# Nanobody design against ribonuclease VapC

The target is ribonuclease VapC from Campylobacterota.

Target sequence: MILLDTNILIQILKGDKITTDKVESLPESIAISSISAMELYYGAFNKKEVRKIEKFISLFEIIHLSREISTKSIKLIQTYAKSHNLDIPDSLIASTAIVNRCKLLTYNVRDFKYIDGIELS

Starting nanobody, numbered sequentially along the chain: QVQLQESGGGLVQTGGSLRLSCKASGRTSNLAAMAWSRQAPGKQREFVASISLIEDDTYYSGSVKGRFTVSRDNAKETVYLQMNDLKPEDSAVYYCAARGPSSRGRGLEGYGYWGRGTQVTVSS

All structures and effects on binding described here are computed estimates, not measurements.

## 1. S52Y and D57S

This mutant is predicted to be severely damaging. In the template, CDR2 residue Ser52 rests against target Phe45 and hydrogen bonds to Glu49. Binder Asp57 also meets Phe45, while forming a hydrogen bond to target Asn46 and a salt bridge to Lys48. The mutant cannot be placed reliably on the target, so its contacts are unknown. Added bulk at 52 and lost charge at 57 are both plausible causes.

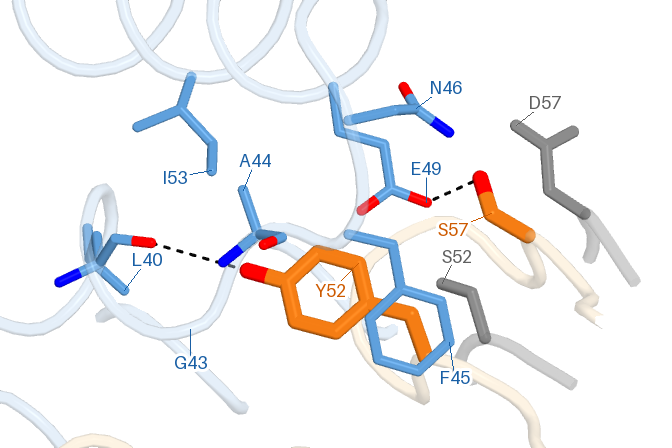
S52Y and D57S near target Phe45, Asn46 and Glu49, with old side chains in gray, new ones in orange and target residues in blue. Here and below, any dashes link polar atoms that lie close in one sampled model; a bond that most other predictions lack is treated as absent in the text.

## 2. A33V, D57V and S102A

Together, these mutations are predicted to be highly damaging, and no dependable binding mode emerges. Valine enlarges CDR1 residue Ala33, which already touches target Phe45. At binder position 57, it cannot reproduce the polar bonds to target Asn46 and Lys48. In CDR3, Ala102 lacks the hydroxyl that bonds to target Glu39. Any of these could contribute.

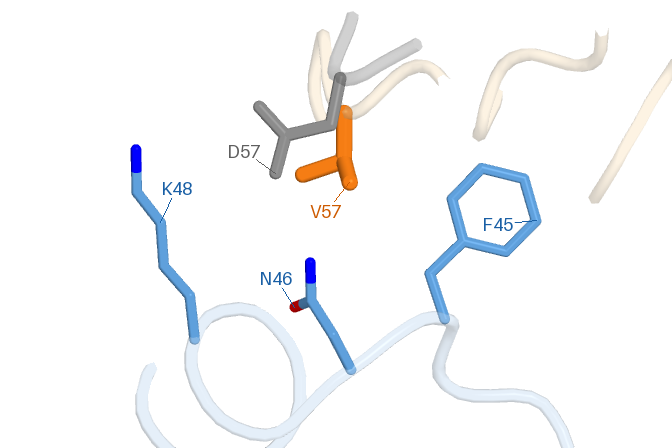
D57V beside target Phe45, Asn46 and Lys48.

## 3. L31F, S52N and S102A

Severe damage is predicted for this combination, whose position on the target is uncertain. CDR1 residue Leu31 hydrogen bonds to target Lys14 through its backbone, which a bulkier phenylalanine might shift. Binder Asn52 needs more room than serine beside target Phe45 and Glu49, and Ala102 again gives up the bond to target Glu39. These effects cannot be separated.

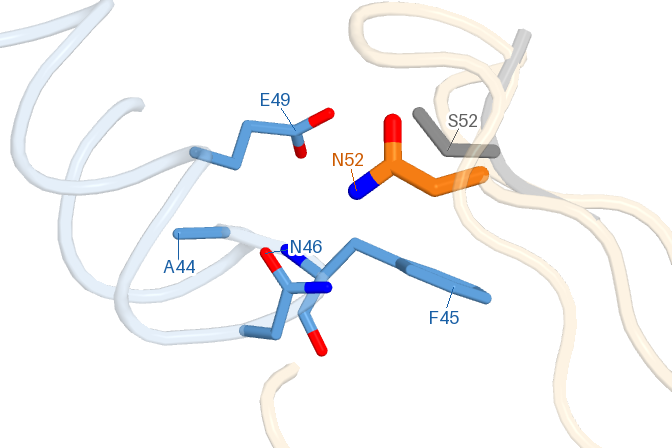
S52N near target Ala44, Phe45, Asn46 and Glu49, with the mutant laid onto the template's pose.

## 4. S102R and S103R

The pair is predicted to be highly advantageous and becomes the template. Where binder Ser102 offered a hydrogen bond to target Glu39, Arg102 lies along Glu39 and Pro89 and forms salt bridges with Glu39, Asp87 and Asp90. A long, positive side chain is a natural partner for this acidic cluster.

Binder Arg103 only grazes target Tyr42 and Gly43, much as serine grazed Tyr42. The contacts therefore point to Arg102, although the mutations arrive together. In the framework, Asn74 gains a hydrogen bond to the backbone of target Lys14, and Glu77 loses its salt bridge to that lysine.

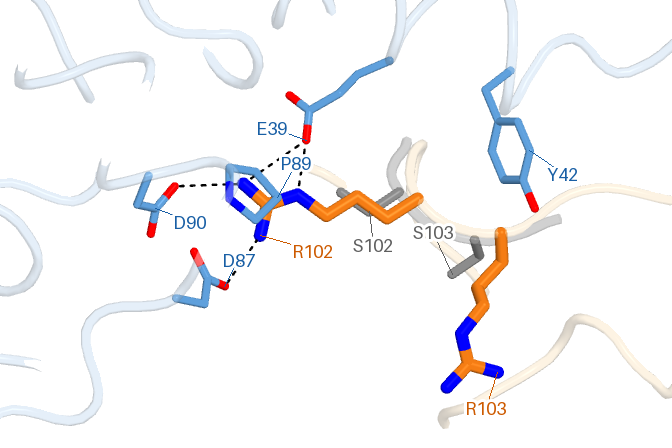
S102R and S103R with target Glu39, Tyr42, Asp87, Pro89 and Asp90.

## 5. R104W

Tryptophan here is predicted to be damaging, so the template stays. CDR3 residue Arg104 lies against target Tyr42, whereas Trp104 makes only glancing contact. Aromatic rings can stack well, but this large, rigid one apparently finds no useful fit against the tyrosine.

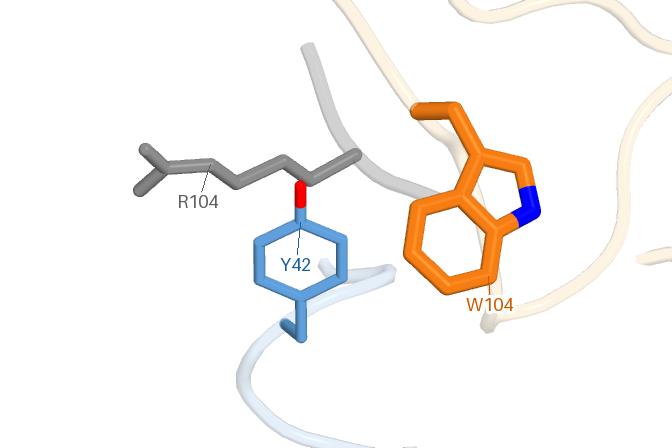
R104W beside target Tyr42, with the template laid onto the mutant's pose.

## 6. S52G and D57N

The prediction for this mutant is strongly damaging. Binder Gly52 loses the hydrogen bond to target Glu49 and most of the contact with Phe45. Binder Asn57 still touches target Phe45 and Asn46, but the hydrogen bond to Asn46 and the salt bridge to Lys48 disappear. Neither mutation adds bulk, which suggests that this patch needs specific polar groups as well as a good fit.

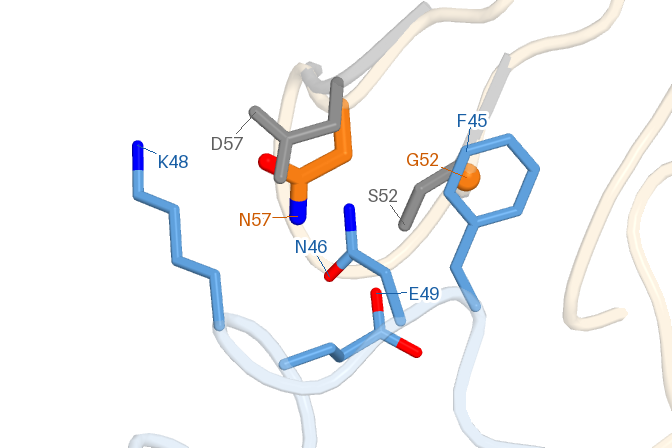
D57N and S52G around target Phe45, Asn46, Lys48 and Glu49.

## 7. R27E and E55H

These charge changes are predicted to be severely damaging. In CDR1, Glu27 replaces an unfavorable approach to target Arg110 with a salt bridge, but surrenders the one Arg27 makes to Asp111. In CDR2, His55 still touches target Glu49 and Lys52 but loses the salt bridge to the lysine.

Nearby, binder Ile54 loses contact with target Glu49 and Lys52, while binder Asp57 leaves Phe45 and approaches the like-charged Glu49. An unsettled CDR2 may outweigh anything gained at position 27.

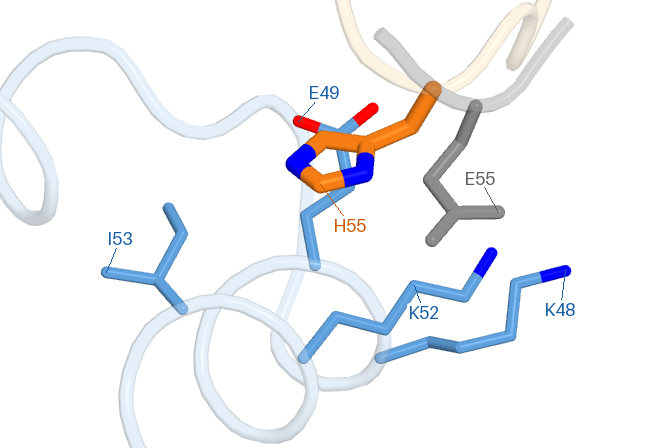
E55H among target Lys48, Glu49, Lys52 and Ile53.

## 8. L53W and I54K

This mutant is predicted to be very damaging, and its placement is too uncertain to read. In the template's CDR2, Leu53 leans on target Lys14, and Ile54 nestles against Leu13, Glu49 and Lys52. Tryptophan may crowd the first site. Lysine could pair with Glu49 at the second, but would bring a charge next to a leucine and another lysine.

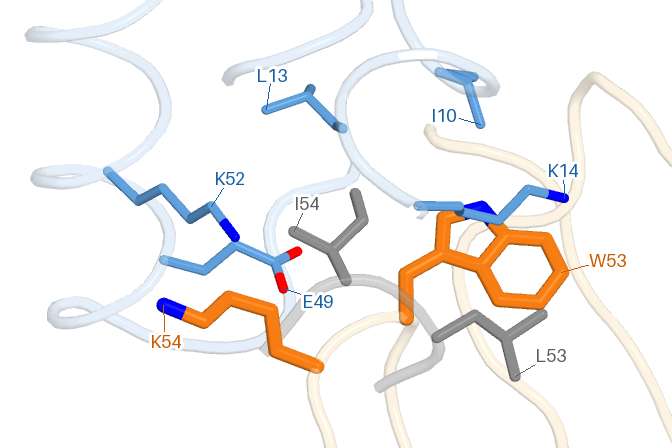
I54K and L53W near target Leu13, Lys14, Glu49 and Lys52, with the mutant laid onto the template's pose.

## 9. N30S and R102S

The combination is predicted to be damaging. CDR1 residue Asn30 sits against target Asn7, while Ser30 only brushes Asn7, Ile10 and Asn108. Returning binder position 102 to serine removes the salt bridges to target Glu39, Asp87 and Asp90, and framework Asn74 loses its bond to target Lys14. Binder Arg103 is still present, which supports Arg102 as the main source of the earlier gain, though N30S clouds the comparison.

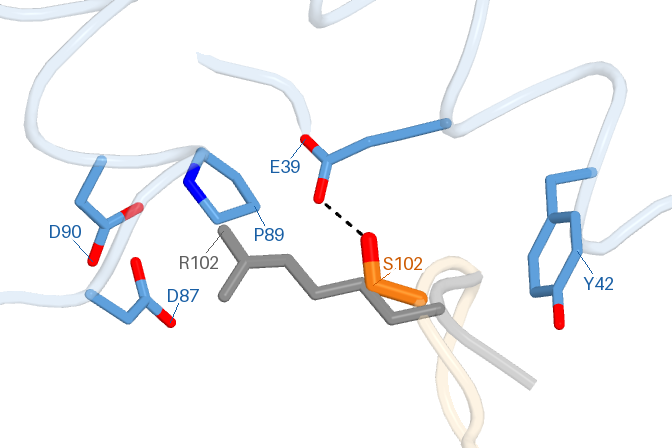
R102S with target Glu39, Tyr42, Asp87, Pro89 and Asp90.

## 10. L53Q

On its own, this mutation is predicted to be severely damaging. Binder Gln53 touches target Lys14 as leucine does, but the backbones of CDR1 residues Thr28 and Leu31 lose their hydrogen bonds to that lysine. A new bond from the backbone of binder Ser29 to target Gln11 evidently does not compensate. Leucine's nonpolar side chain may hold the lysine where CDR1 can reach it.

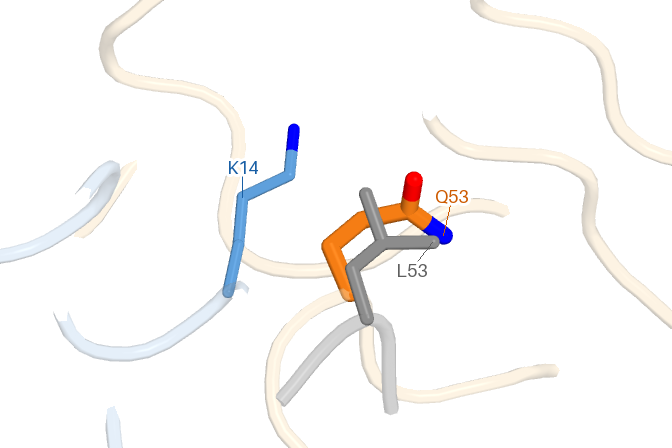
L53Q beside target Lys14.

## 11. R104S

Serine at 104 is predicted to be advantageous and is carried into the template. It keeps the contact that arginine has with target Tyr42 and adds a hydrogen bond to that residue's backbone. Taken with R104W, this suggests that a small polar group able to approach the main chain suits the site better than a large side chain.

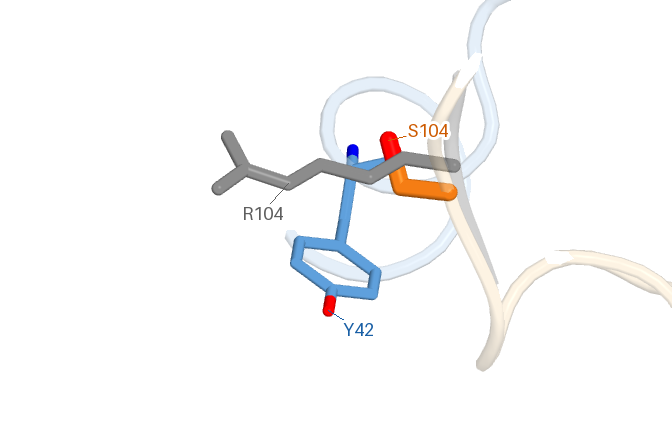
R104S beside target Tyr42.

## 12. N30S, D56G and G112E

This mutant is predicted to be advantageous, and all three mutations enter the template. The contacts do not explain why. Binder Asn30 touches target Asn7 and, in the outgoing template, bonds to its backbone, whereas Ser30 only skims Asn7, Ile10 and Asn108. Binder positions 56 in CDR2 and 112 in CDR3 have no persistent contact with the target before or after. Loop shape or overall charge may matter, but no single mutation can take the credit.

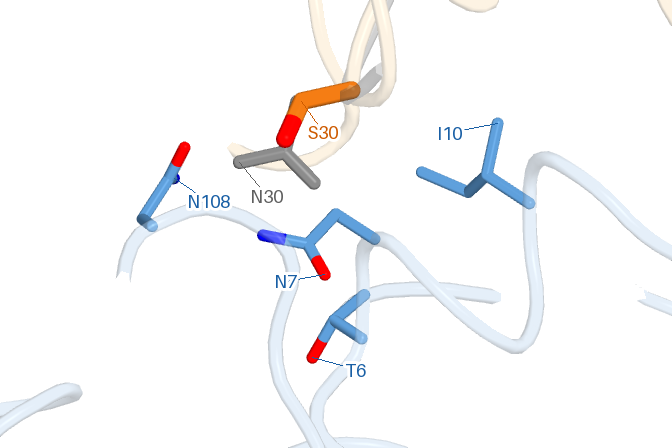
N30S near target Thr6, Asn7, Ile10 and Asn108.

## 13. S52Y, Y59H and S104P

Heavy damage is predicted for this set. Binder Tyr52 touches target Ala44, Phe45 and Glu49 but lacks serine's hydrogen bond to Glu49. In CDR2, Tyr59 lies against target Phe45 and bonds to Asn46, while His59 holds neither. Binder Pro104 keeps touching target Tyr42 but loses the bond to its backbone.

Binder Ile54 and Asp57 also lose contacts, and Asp57 nears the negative charge of target Glu49. New contacts from binder Asn74 to target Lys14 and binder Arg106 to target Phe45 apparently cannot offset these losses.

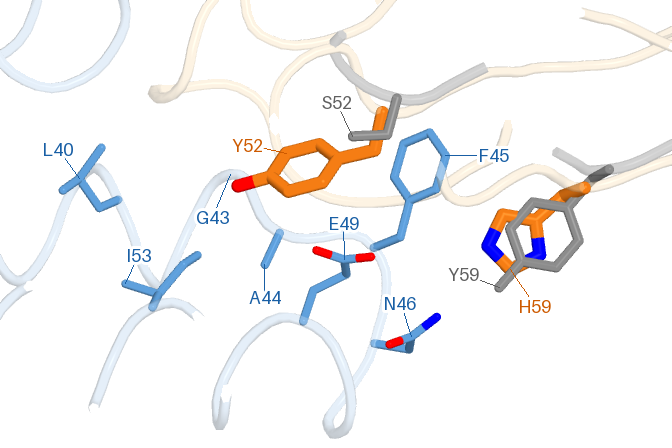
S52Y and Y59H around target Ala44, Phe45, Asn46 and Glu49.

## 14. E55D, D57S and R102G

These mutations are predicted to be strongly damaging. Binder Asp55 keeps glutamate's charge but is shorter: it loses the salt bridge to target Lys52 and the backbone-mediated bond to Glu49, and sits unfavorably close to Glu49's charge. Binder Ser57 preserves the contacts with target Phe45 and Asn46 but not the salt bridge to Lys48. Binder Gly102 cannot engage the acidic cluster. Each mutation removes ionic pairing, so the cost is probably shared.

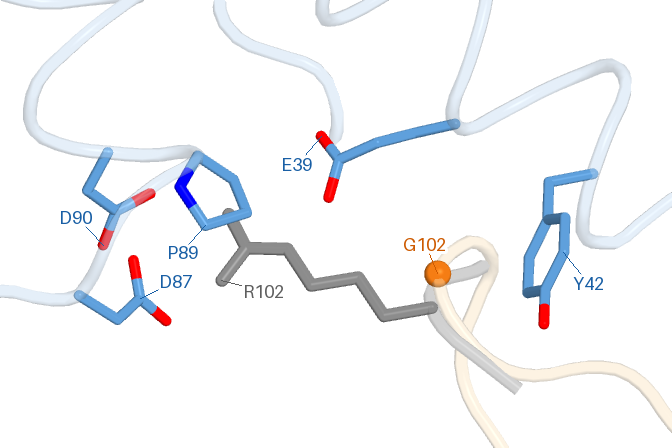
R102G with target Glu39, Tyr42, Asp87, Pro89 and Asp90.

## 15. S30P and S52K

The pair is predicted to be severely damaging and yields no trustworthy complex. Binder Ser30 has little target contact to lose, although proline could distort CDR1. Binder Lys52 might seem a good partner for target Glu49, but it is much longer than the serine that fits between Glu49 and Phase45's neighbors in this loop. Either mutation could be responsible.

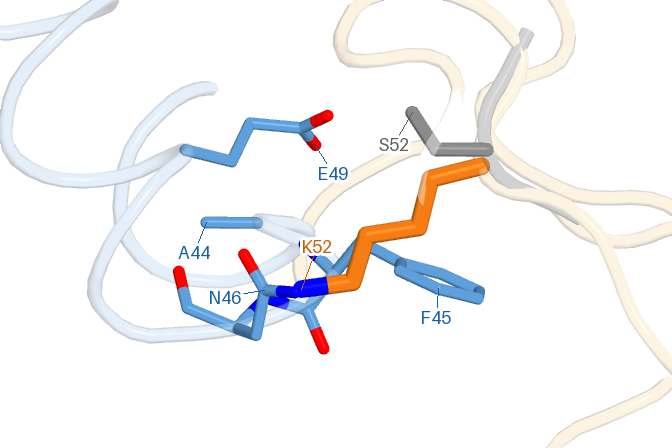
S52K near target Ala44, Phe45, Asn46 and Glu49, with the mutant laid onto the template's pose.

## 16. S29P and Y59P

The double proline mutant is predicted to be damaging. In CDR1, Pro29 rests on target Gln11 and Tyr107 just as serine does. Binder Pro59 still touches target Phe45 but loses tyrosine's hydrogen bond to Asn46. That is the visible cost, though either proline might also strain the backbone.

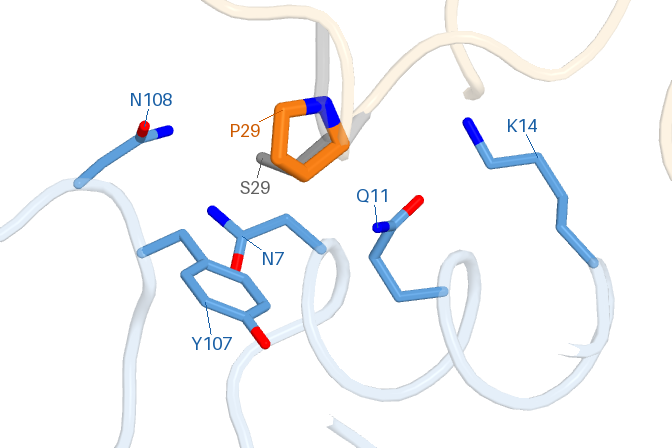
S29P among target Asn7, Gln11, Lys14, Tyr107 and Asn108.

## 17. S29R and R102F

This mutant is predicted to be highly damaging. Binder Arg29 keeps serine's contacts with target Gln11 and Tyr107 and adds none. Binder Phe102 still covers target Glu39 and Pro89 but forms no salt bridges, suggesting that bulk cannot replace charge here. Binder Ser104 also loses its bond to target Tyr42, binder Pro101 leaves Thr6, and binder Glu55 loosens against Glu49.

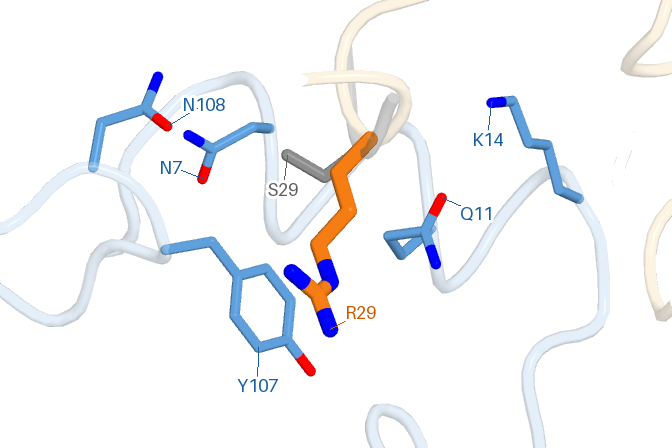
S29R among target Asn7, Gln11, Lys14, Tyr107 and Asn108.

## What the target wants from a binder

The best design is mutant 12, which carries N30S, D56G, S102R, S103R, R104S and G112E. It is predicted to be highly advantageous relative to the starting nanobody, and its interface is modelled with confidence.

Final sequence: QVQLQESGGGLVQTGGSLRLSCKASGRTSSLAAMAWSRQAPGKQREFVASISLIEGDTYYSGSVKGRFTVSRDNAKETVYLQMNDLKPEDSAVYYCAARGPRRSGRGLEGYEYWGRGTQVTVSS

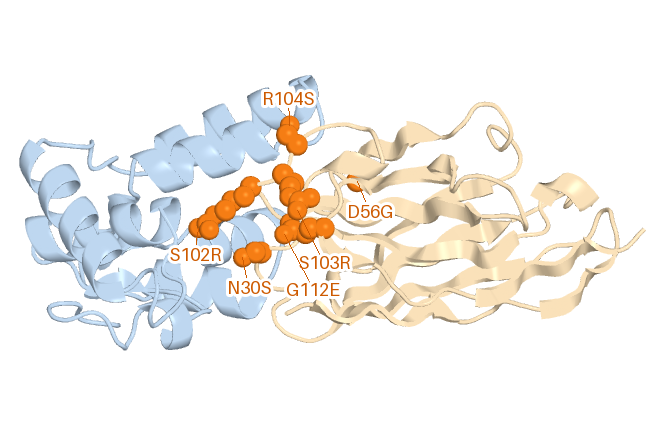
The final complex, with the target in pale blue, the binder in pale orange and side chains that differ from the start as orange spheres.

In CDR3, the predictions favor a long, positive side chain at 102, where arginine pairs with target Glu39, Asp87 and Asp90. At 104 they favor a small polar residue, with serine reaching the backbone of target Tyr42. Binder Arg99 and Pro101, both unmutated, bond to the backbone of target Gly43.

Around target Phe45, they favor keeping binder Ala33, Ser50, Ser52, Asp57 and Tyr59. Ser52 supplies a compact hydroxyl for target Glu49, and Asp57 and Tyr59 bond to target Asn46. Target Lys48 and Lys52 are matched by the acids of binder Asp57 and Glu55, the latter apparently needing its full length. Most of this evidence comes from combined mutations, so it supports the patch more firmly than any one residue.

Near target Leu13 and Lys14, the predictions favor nonpolar Leu53 and Ile54 on the binder, with the backbones of Thr28 and Leu31 positioned to bond to Lys14. They argue against glutamine at 53, tryptophan at 104, neutral residues at 102 and changes that strip CDR2 of its hydrogen bonds or salt bridges.